Biochemist: The target is a helix-turn-helix domain protein from Desulfovibrionaceae.

Target sequence: MARRVKLAREEIERIRRLKTWLAMRGLSQRDLADALEIHPSMITRIFKGQRKPGERIRQLVELGVPPHLLPPPGTRGPGRPAKNRN

Starting minibinder: PSKKELKKLEEEFQQDFYKFVLLLQSNFESYVNIAKNEGEEAVKKIMKKMAKKARKKLKKKFGKDLSKKADRVKDFADEFFDTVEDLADAQ

Here is the predicted structure of the unmutated complex.
């Protein structure tokens, strides 16, 4: 099978909470994709942080999605430098 | 049906749909373990059966008026399964 993008447990839990939040409101990822006029696979990639288009994330917040359940907008620069201690 | 009656049916549908969501969520770690120990196809079979059964119950109870909303059972099951796979793969 194609290898999935590896996600930290914290990100997987965020995504689970987001999907639950949508379900509690009678919404699906398809409903959001339709509202934004994008393909359902794109909404999945945004949820997982594989795509971080600032405009789409703002559109989701404007639709009422809690910002803390969405990935942060794309960031430049490296993460923490590697530290070779042991 | 009147606007008021339809709104009440939609609220009742949402409550029953919620029960399905909570059932899957309460078993999340069990499904992850099954995916790790027996493979993701074992979980896929379980979830397909559960979604099919739940969709049938919702269609039977709410009939023609809300039958399209019952398709959300499959949508949620697919989304939930994707999250099970993500965690099983993350190891």
């Amino acid at each position: 099978m194609a290898r999935r993008v590896k996600l930290a447990r914290e990100e997987i839990e965020r995504i689970r909470r987001l999907k639950t939040w949508l379900a509690m409101r009678g919404l699906s990822q398809r409903d959001l994709a339709d509202a934004l006029e994008i393909h359902p696979s794109m909404i999945t990639r945004i949820f997982k942080g594989q795509r971080k288009p600032g405009e789409r994330i703002r559109q989701l917040v404007e639709l009422g999605v809690p910002p803390h359940l969405l990935p942060p907008p794309g960031t430049r620069g490296p993460g923490r430098p590697a530290k070779n201690r042991n | 049906p009147s606007k008021k009656e339809l709104k009440k049916l939609e609220e009742e549908f949402q409550q029953d749909f919620y029960k399905f969501v909570l059932l899957l969520q309460s078993n999340f770690e069990s499904y992850v373990n099954i995916a790790k120990n027996e493979g993701e196809e074992a979980v896929k079979k379980i979830m397909k059966k559960m979604a099919k059964k739940a969709r049938k119950k919702l269609k039977k109870k709410f009939g023609k008026d809300l039958s399209k909303k019952a398709d959300r059972v499959k949508d949620f099951a697919d989304e939930f399964f994707d999250t099970v796979e993500d965690l099983a793969d993350a190891q």

Structural biologist: Every structure and effect here is a computed prediction, with no binding measurements behind it.

Biochemist: The first trial is Y18->M, in the binder's first helix, where the tyrosine rests against target M24. What happens?

Structural biologist: Predicted affinity increases. Methionine touches target A23 as well as M24, so a flexible nonpolar chain may fit this patch better than a ring. This becomes the template, the best design so far and the base for further mutations.

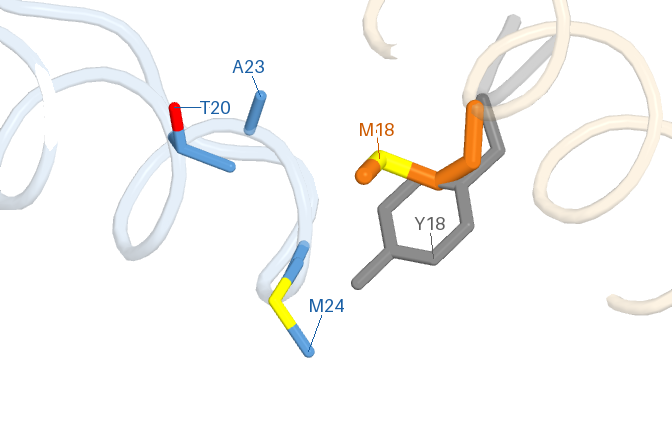
Y18->M near target T20, A23 and M24, with the old side chain gray, the new one orange and target residues blue. Dashes in these pictures mark polar contacts in a single prediction; the discussion ignores those that don't recur across predictions.

Biochemist: Next are Q14->R, D71->E and E79->D. Q14 hydrogen-bonds to the backbone of target A23 and M24, D71 has no steady partner, and E79 packs and hydrogen-bonds with target K19 and Q29.

Structural biologist: Predicted binding is much weaker, and the binder cannot be placed reliably. Aspartate may be too short at 79, though any of the mutations could be responsible.

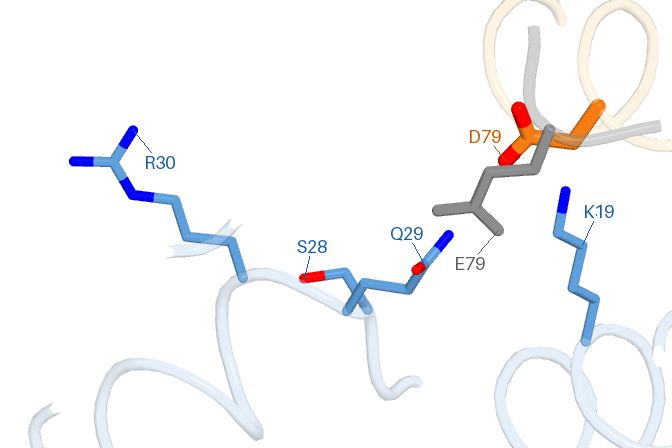
E79->D beside target K19, S28, Q29 and R30.

Biochemist: What about M18->Q, E85->Y, D86->R and A90->F? M18 touches target A23 and M24. E85 forms a salt bridge with target R4, D86 pairs with target R4 and K48, and A90 grazes target L7 and I12.

Structural biologist: They are predicted to destabilize the complex greatly. The binder shifts, and although F90 meets target A8, R9 and I12, those salt bridges vanish. Reversing a charge beside basic target residues probably contributes.

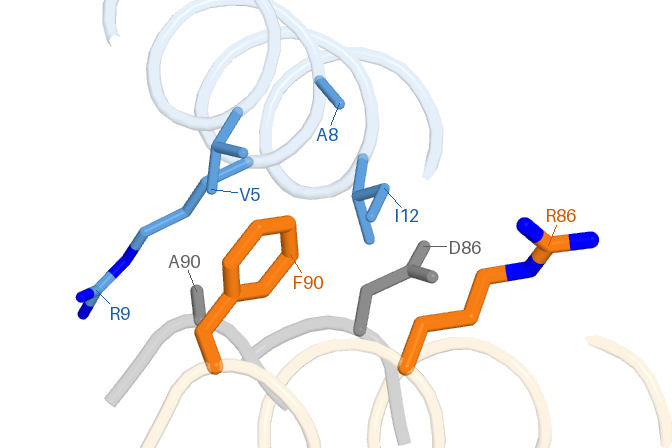
D86->R and A90->F near target A8, R9 and I12, with the old binder laid onto the new pose.

Biochemist: And Q25->M, F28->L and D82->E? Q25 hydrogen-bonds to target R16 and T20, F28 leans on that arginine, and D82 pairs with target R4, K19 and K48.

Structural biologist: Predicted affinity decreases sharply. M25 touches target R16 without the hydrogen bonds, L28 hardly reaches it, and E82 loses the bridge to target R4. These losses may add up.

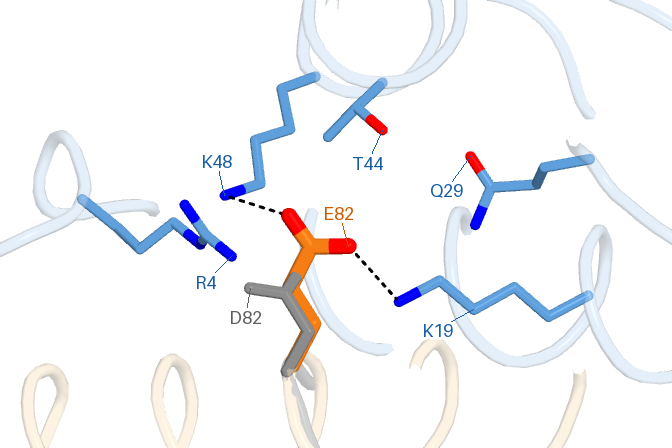
D82->E among target R4, K19 and K48.

Biochemist: Now E29->M, E85->H and L87->I. E29 pairs with target R9 but lies near target E13, E85 pairs with target R4, and L87 lies against target R9 and I12.

Structural biologist: The set is predicted to be very harmful. No dependable pose emerges, so I can only suspect the removal of acids facing target arginines, or the altered branching at 87.

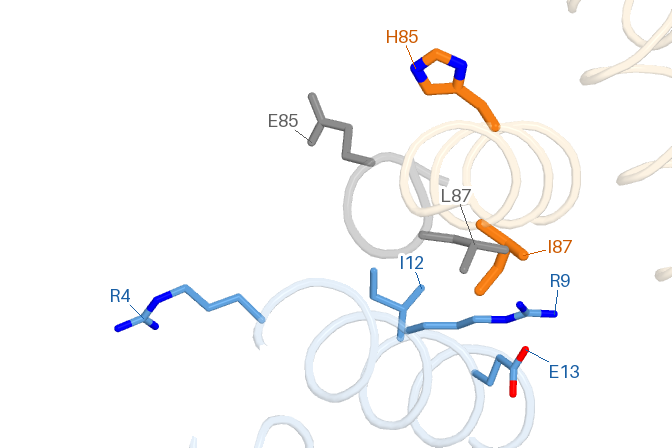
L87->I and E85->H with target R4, R9, I12 and E13.

Biochemist: How do E79->S, D82->G and E85->I fare? Between them, these third-helix acids contact target R4, K19, Q29 and K48.

Structural biologist: Predicted binding is far weaker, with the binder's position uncertain. It probably needs negative charge along this basic surface, and glycine may also loosen the helix.

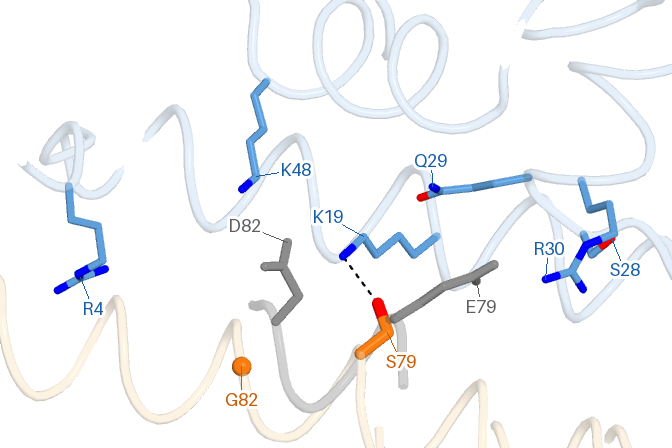
E79->S and D82->G near target R4, K19, Q29 and K48.

Biochemist: Take Q14->V with E79->S. Both original residues hydrogen-bond to the target's backbone, Q14 at A23 and M24, and E79 at Q29.

Structural biologist: There is a large decrease in predicted affinity, and no trustworthy arrangement to inspect. Valine's side chain cannot hydrogen-bond and serine's is short, so both links may be lost.

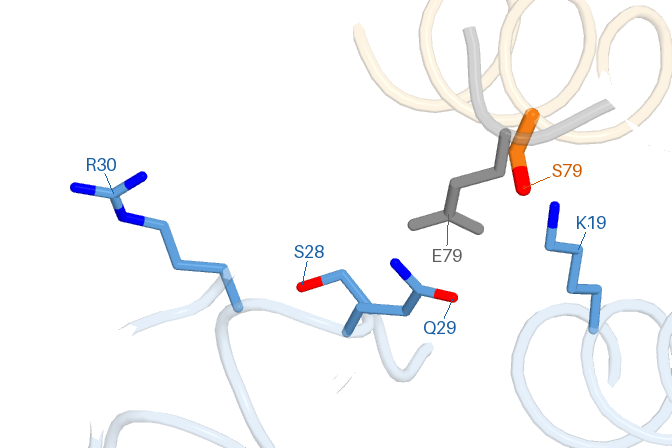
E79->S beside target K19, S28, Q29 and R30.

Biochemist: Then E85->L and D89->A, where each acid lies against target R4 and forms a salt bridge with it?

Structural biologist: The pair is predicted to stabilize the complex, and both mutations enter the template. L85 and A89 still touch target R4. Nonpolar contact may suffice here because binder D82 and D86 already offer that arginine negative charge.

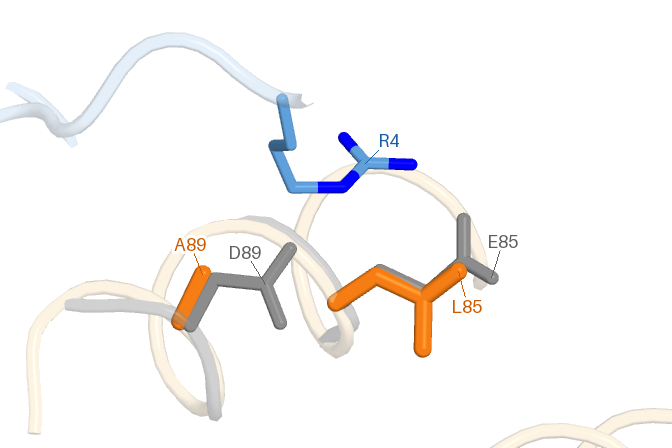
E85->L and D89->A around target R4.

Biochemist: What does L85->K do alone, replacing the leucine against target R4?

Structural biologist: Predicted binding becomes much weaker. Lysine makes no steady target contact, plausibly because the arginine repels it, and contacts around binder M18 and E79 also change.

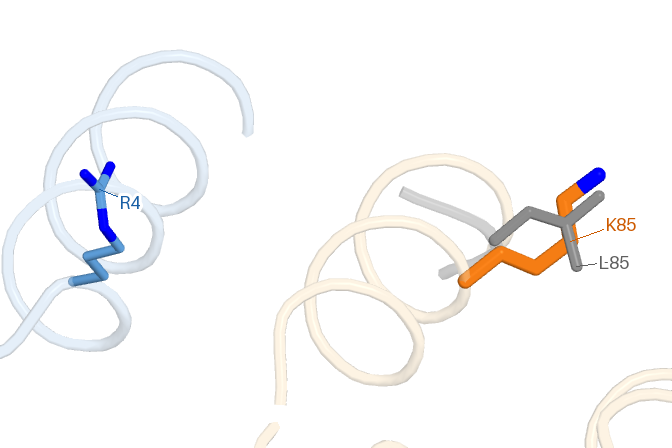
L85->K next to target R4.

Biochemist: Consider M18->I, E79->A and L85->R. On the target, M18 touches A23 and M24, E79 holds K19 and Q29, and L85 meets R4.

Structural biologist: These are predicted to be strongly harmful. I18 loses target A23, A79 keeps only packing against target K19, and R85 finds no lasting partner. Repulsion at 85 would fit again, but it isn't isolated here.

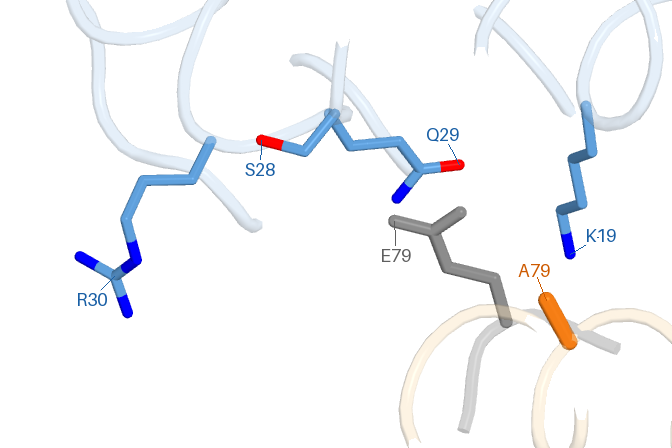
E79->A facing target K19, S28, Q29 and R30.

Biochemist: And E79->T, L85->Y and A90->G? The first two positions engage target K19, Q29 and R4, while A90 only brushes target L7 and I12.

Structural biologist: Predicted affinity decreases steeply. Without a reliable pose, contacts cannot explain it, though threonine may lack glutamate's reach.

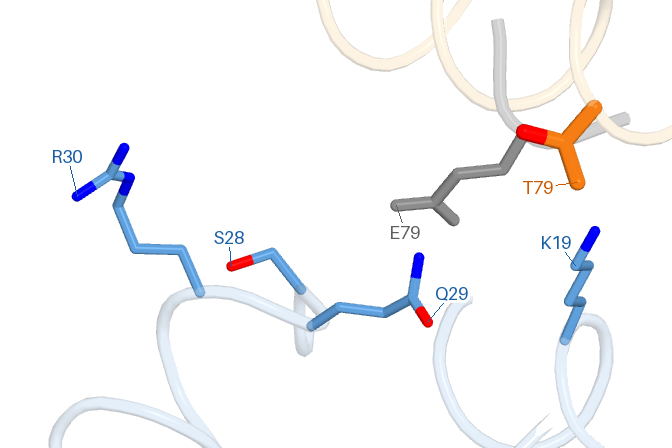
E79->T near target K19, S28, Q29 and R30.

Biochemist: Next come R72->Q, D75->E, D86->L and L87->V. R72 hydrogen-bonds to the backbone of target G26, D75 pairs with target R30, D86 with target R4 and K48, and L87 touches target R9 and I12.

Structural biologist: They are predicted to destabilize the complex severely, leaving its geometry unresolved. Leucine cannot replace the salt bridges of D86, which is one possible cause among several.

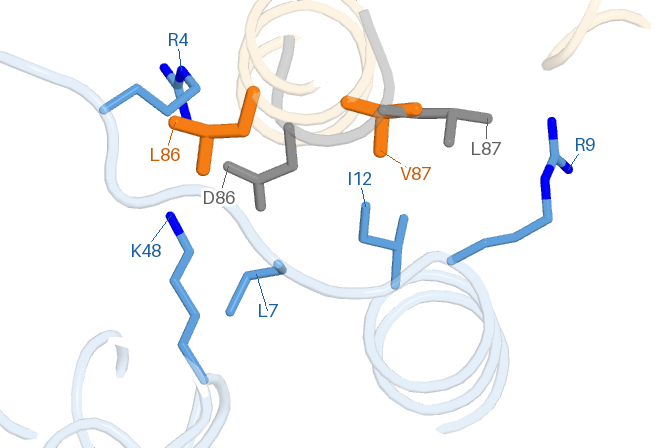
D86->L and L87->V near target R4, R9, I12 and K48, with the variant laid onto the earlier design's pose.

Biochemist: What of Q14->W, R72->Y, L85->D and A90->V? Q14 and R72 hydrogen-bond to the target's backbone, L85 rests on target R4, and A90 skims target L7 and I12.

Structural biologist: Predicted binding is far weaker, and no convincing placement appears. Bulky rings at 14 and 72 might disrupt those hydrogen bonds.

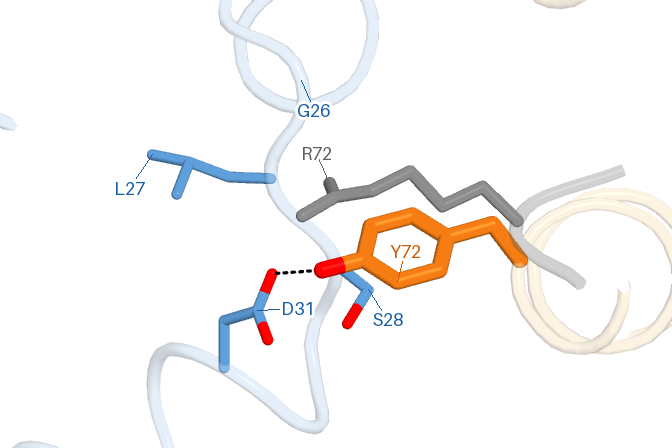
R72->Y beside target G26, L27, S28 and D31.

Biochemist: Now E38->K, V73->A, F76->Y and L87->M. E38 and V73 have no steady target contact, F76 sits on target A23, and L87 on target R9 and I12.

Structural biologist: Together they are predicted to be helpful, and all join the template. Y76 keeps target A23, though binder F17 loses it, and M87 adds target E13 to the leucine's contacts. Methionine's reach may help, but no single mutation can take the credit.

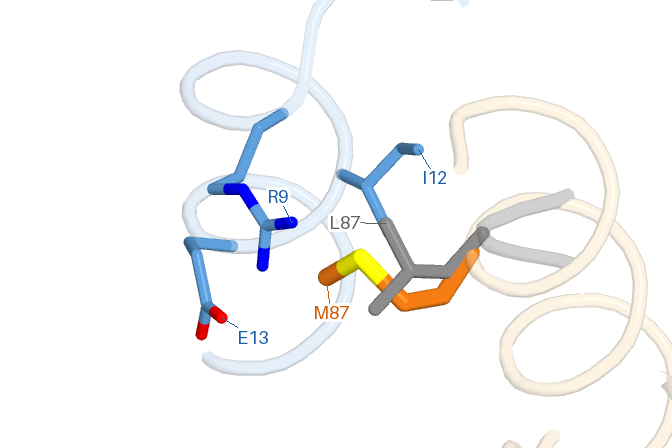
L87->M against target R9, I12 and E13.

Biochemist: How about V21->G, E41->K and R55->A? V21 contacts target A23, while the others, in the binder's second helix, have no steady contact with the target.

Structural biologist: Predicted binding is stronger, making this the template. G21 scarcely meets target A23, but binder F17 gains target G26 and L27, and binder Q14 gains target R25, although hydrogen bonds to target A23 and T20 are lost. Removing the valine may let the helix settle differently; the contacts don't reveal what the other mutations contribute.

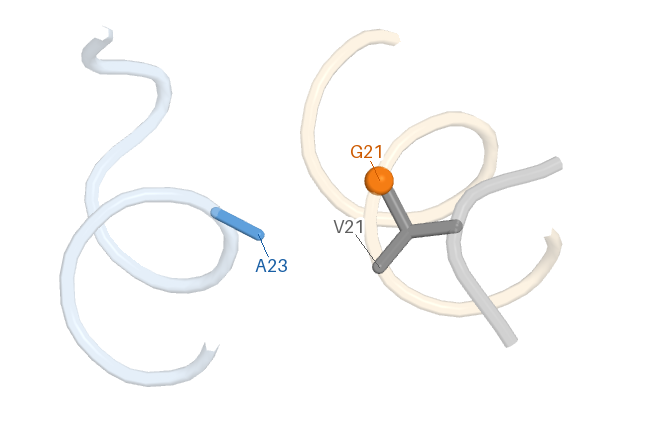
V21->G opposite target A23.

Biochemist: And F17->I with Y76->R? F17 covers target G26 and L27. Y76 now touches target K19, A23 and S28, and hydrogen-bonds to that lysine's backbone.

Structural biologist: Predicted affinity decreases greatly. I17 loses steady contact, while R76 turns to target G26, L27 and S28 and pairs with target D31. The new salt bridge apparently cannot make up for the lost aromatic packing.

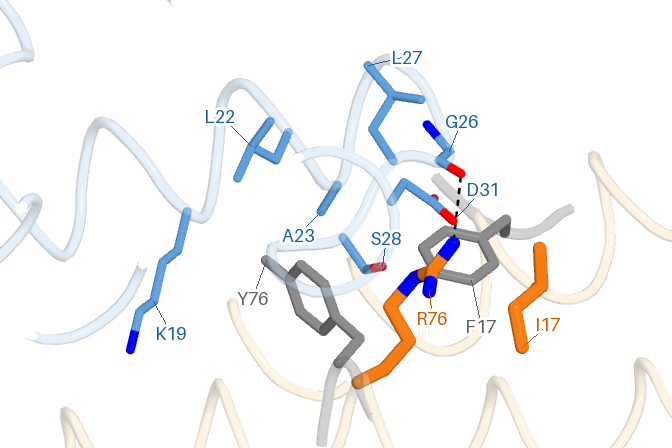
Y76->R and F17->I near target K19, A23, G26, L27, S28 and D31.

Biochemist: Which design comes out best overall?

Structural biologist: The template carrying Y18->M, V21->G, E38->K, E41->K, R55->A, V73->A, F76->Y, E85->L, L87->M and D89->A. Its predicted binding is much stronger than the starting design's, and its interface is modelled with confidence.

Final sequence: PSKKELKKLEEEFQQDFMKFGLLLQSNFESYVNIAKNKGEKAVKKIMKKMAKKAAKKLKKKFGKDLSKKADRAKDYADEFFDTVLDMAAAQ

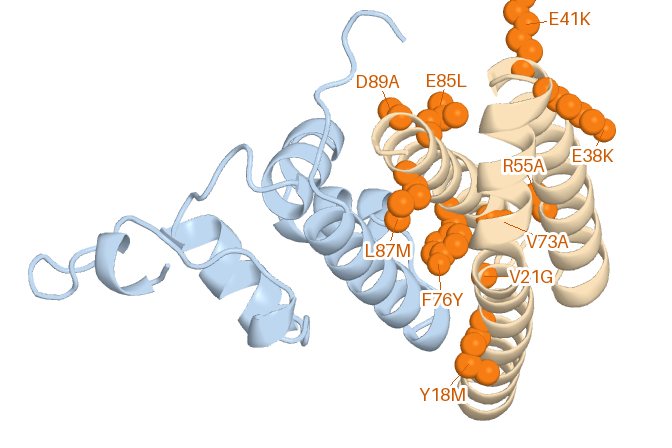
The final complex, with the target pale blue, the binder pale orange and side chains that differ from the start as orange spheres.

Biochemist: So what does this target want from a binder?

Structural biologist: The predictions favor acids along the binder's third helix: E79 against target S28, Q29 and R30, and D82 and D86 paired with target R4 and K48. They also favor nonpolar side chains, with M18 on target A23 and M24, L85 on target R4, and M87 by target I12. The best design keeps aromatic F17, F28 and Y76 for packing, Q14, Q25 and T83 for hydrogen bonds, and R72 for target D31 and D34.

The predictions argue against positive charge at 85, most directly lysine. They also disfavor shortening E79, replacing D82 or D86, and removing the rings at 17 and 76, though those changes only come in combinations, so their individual costs remain uncertain.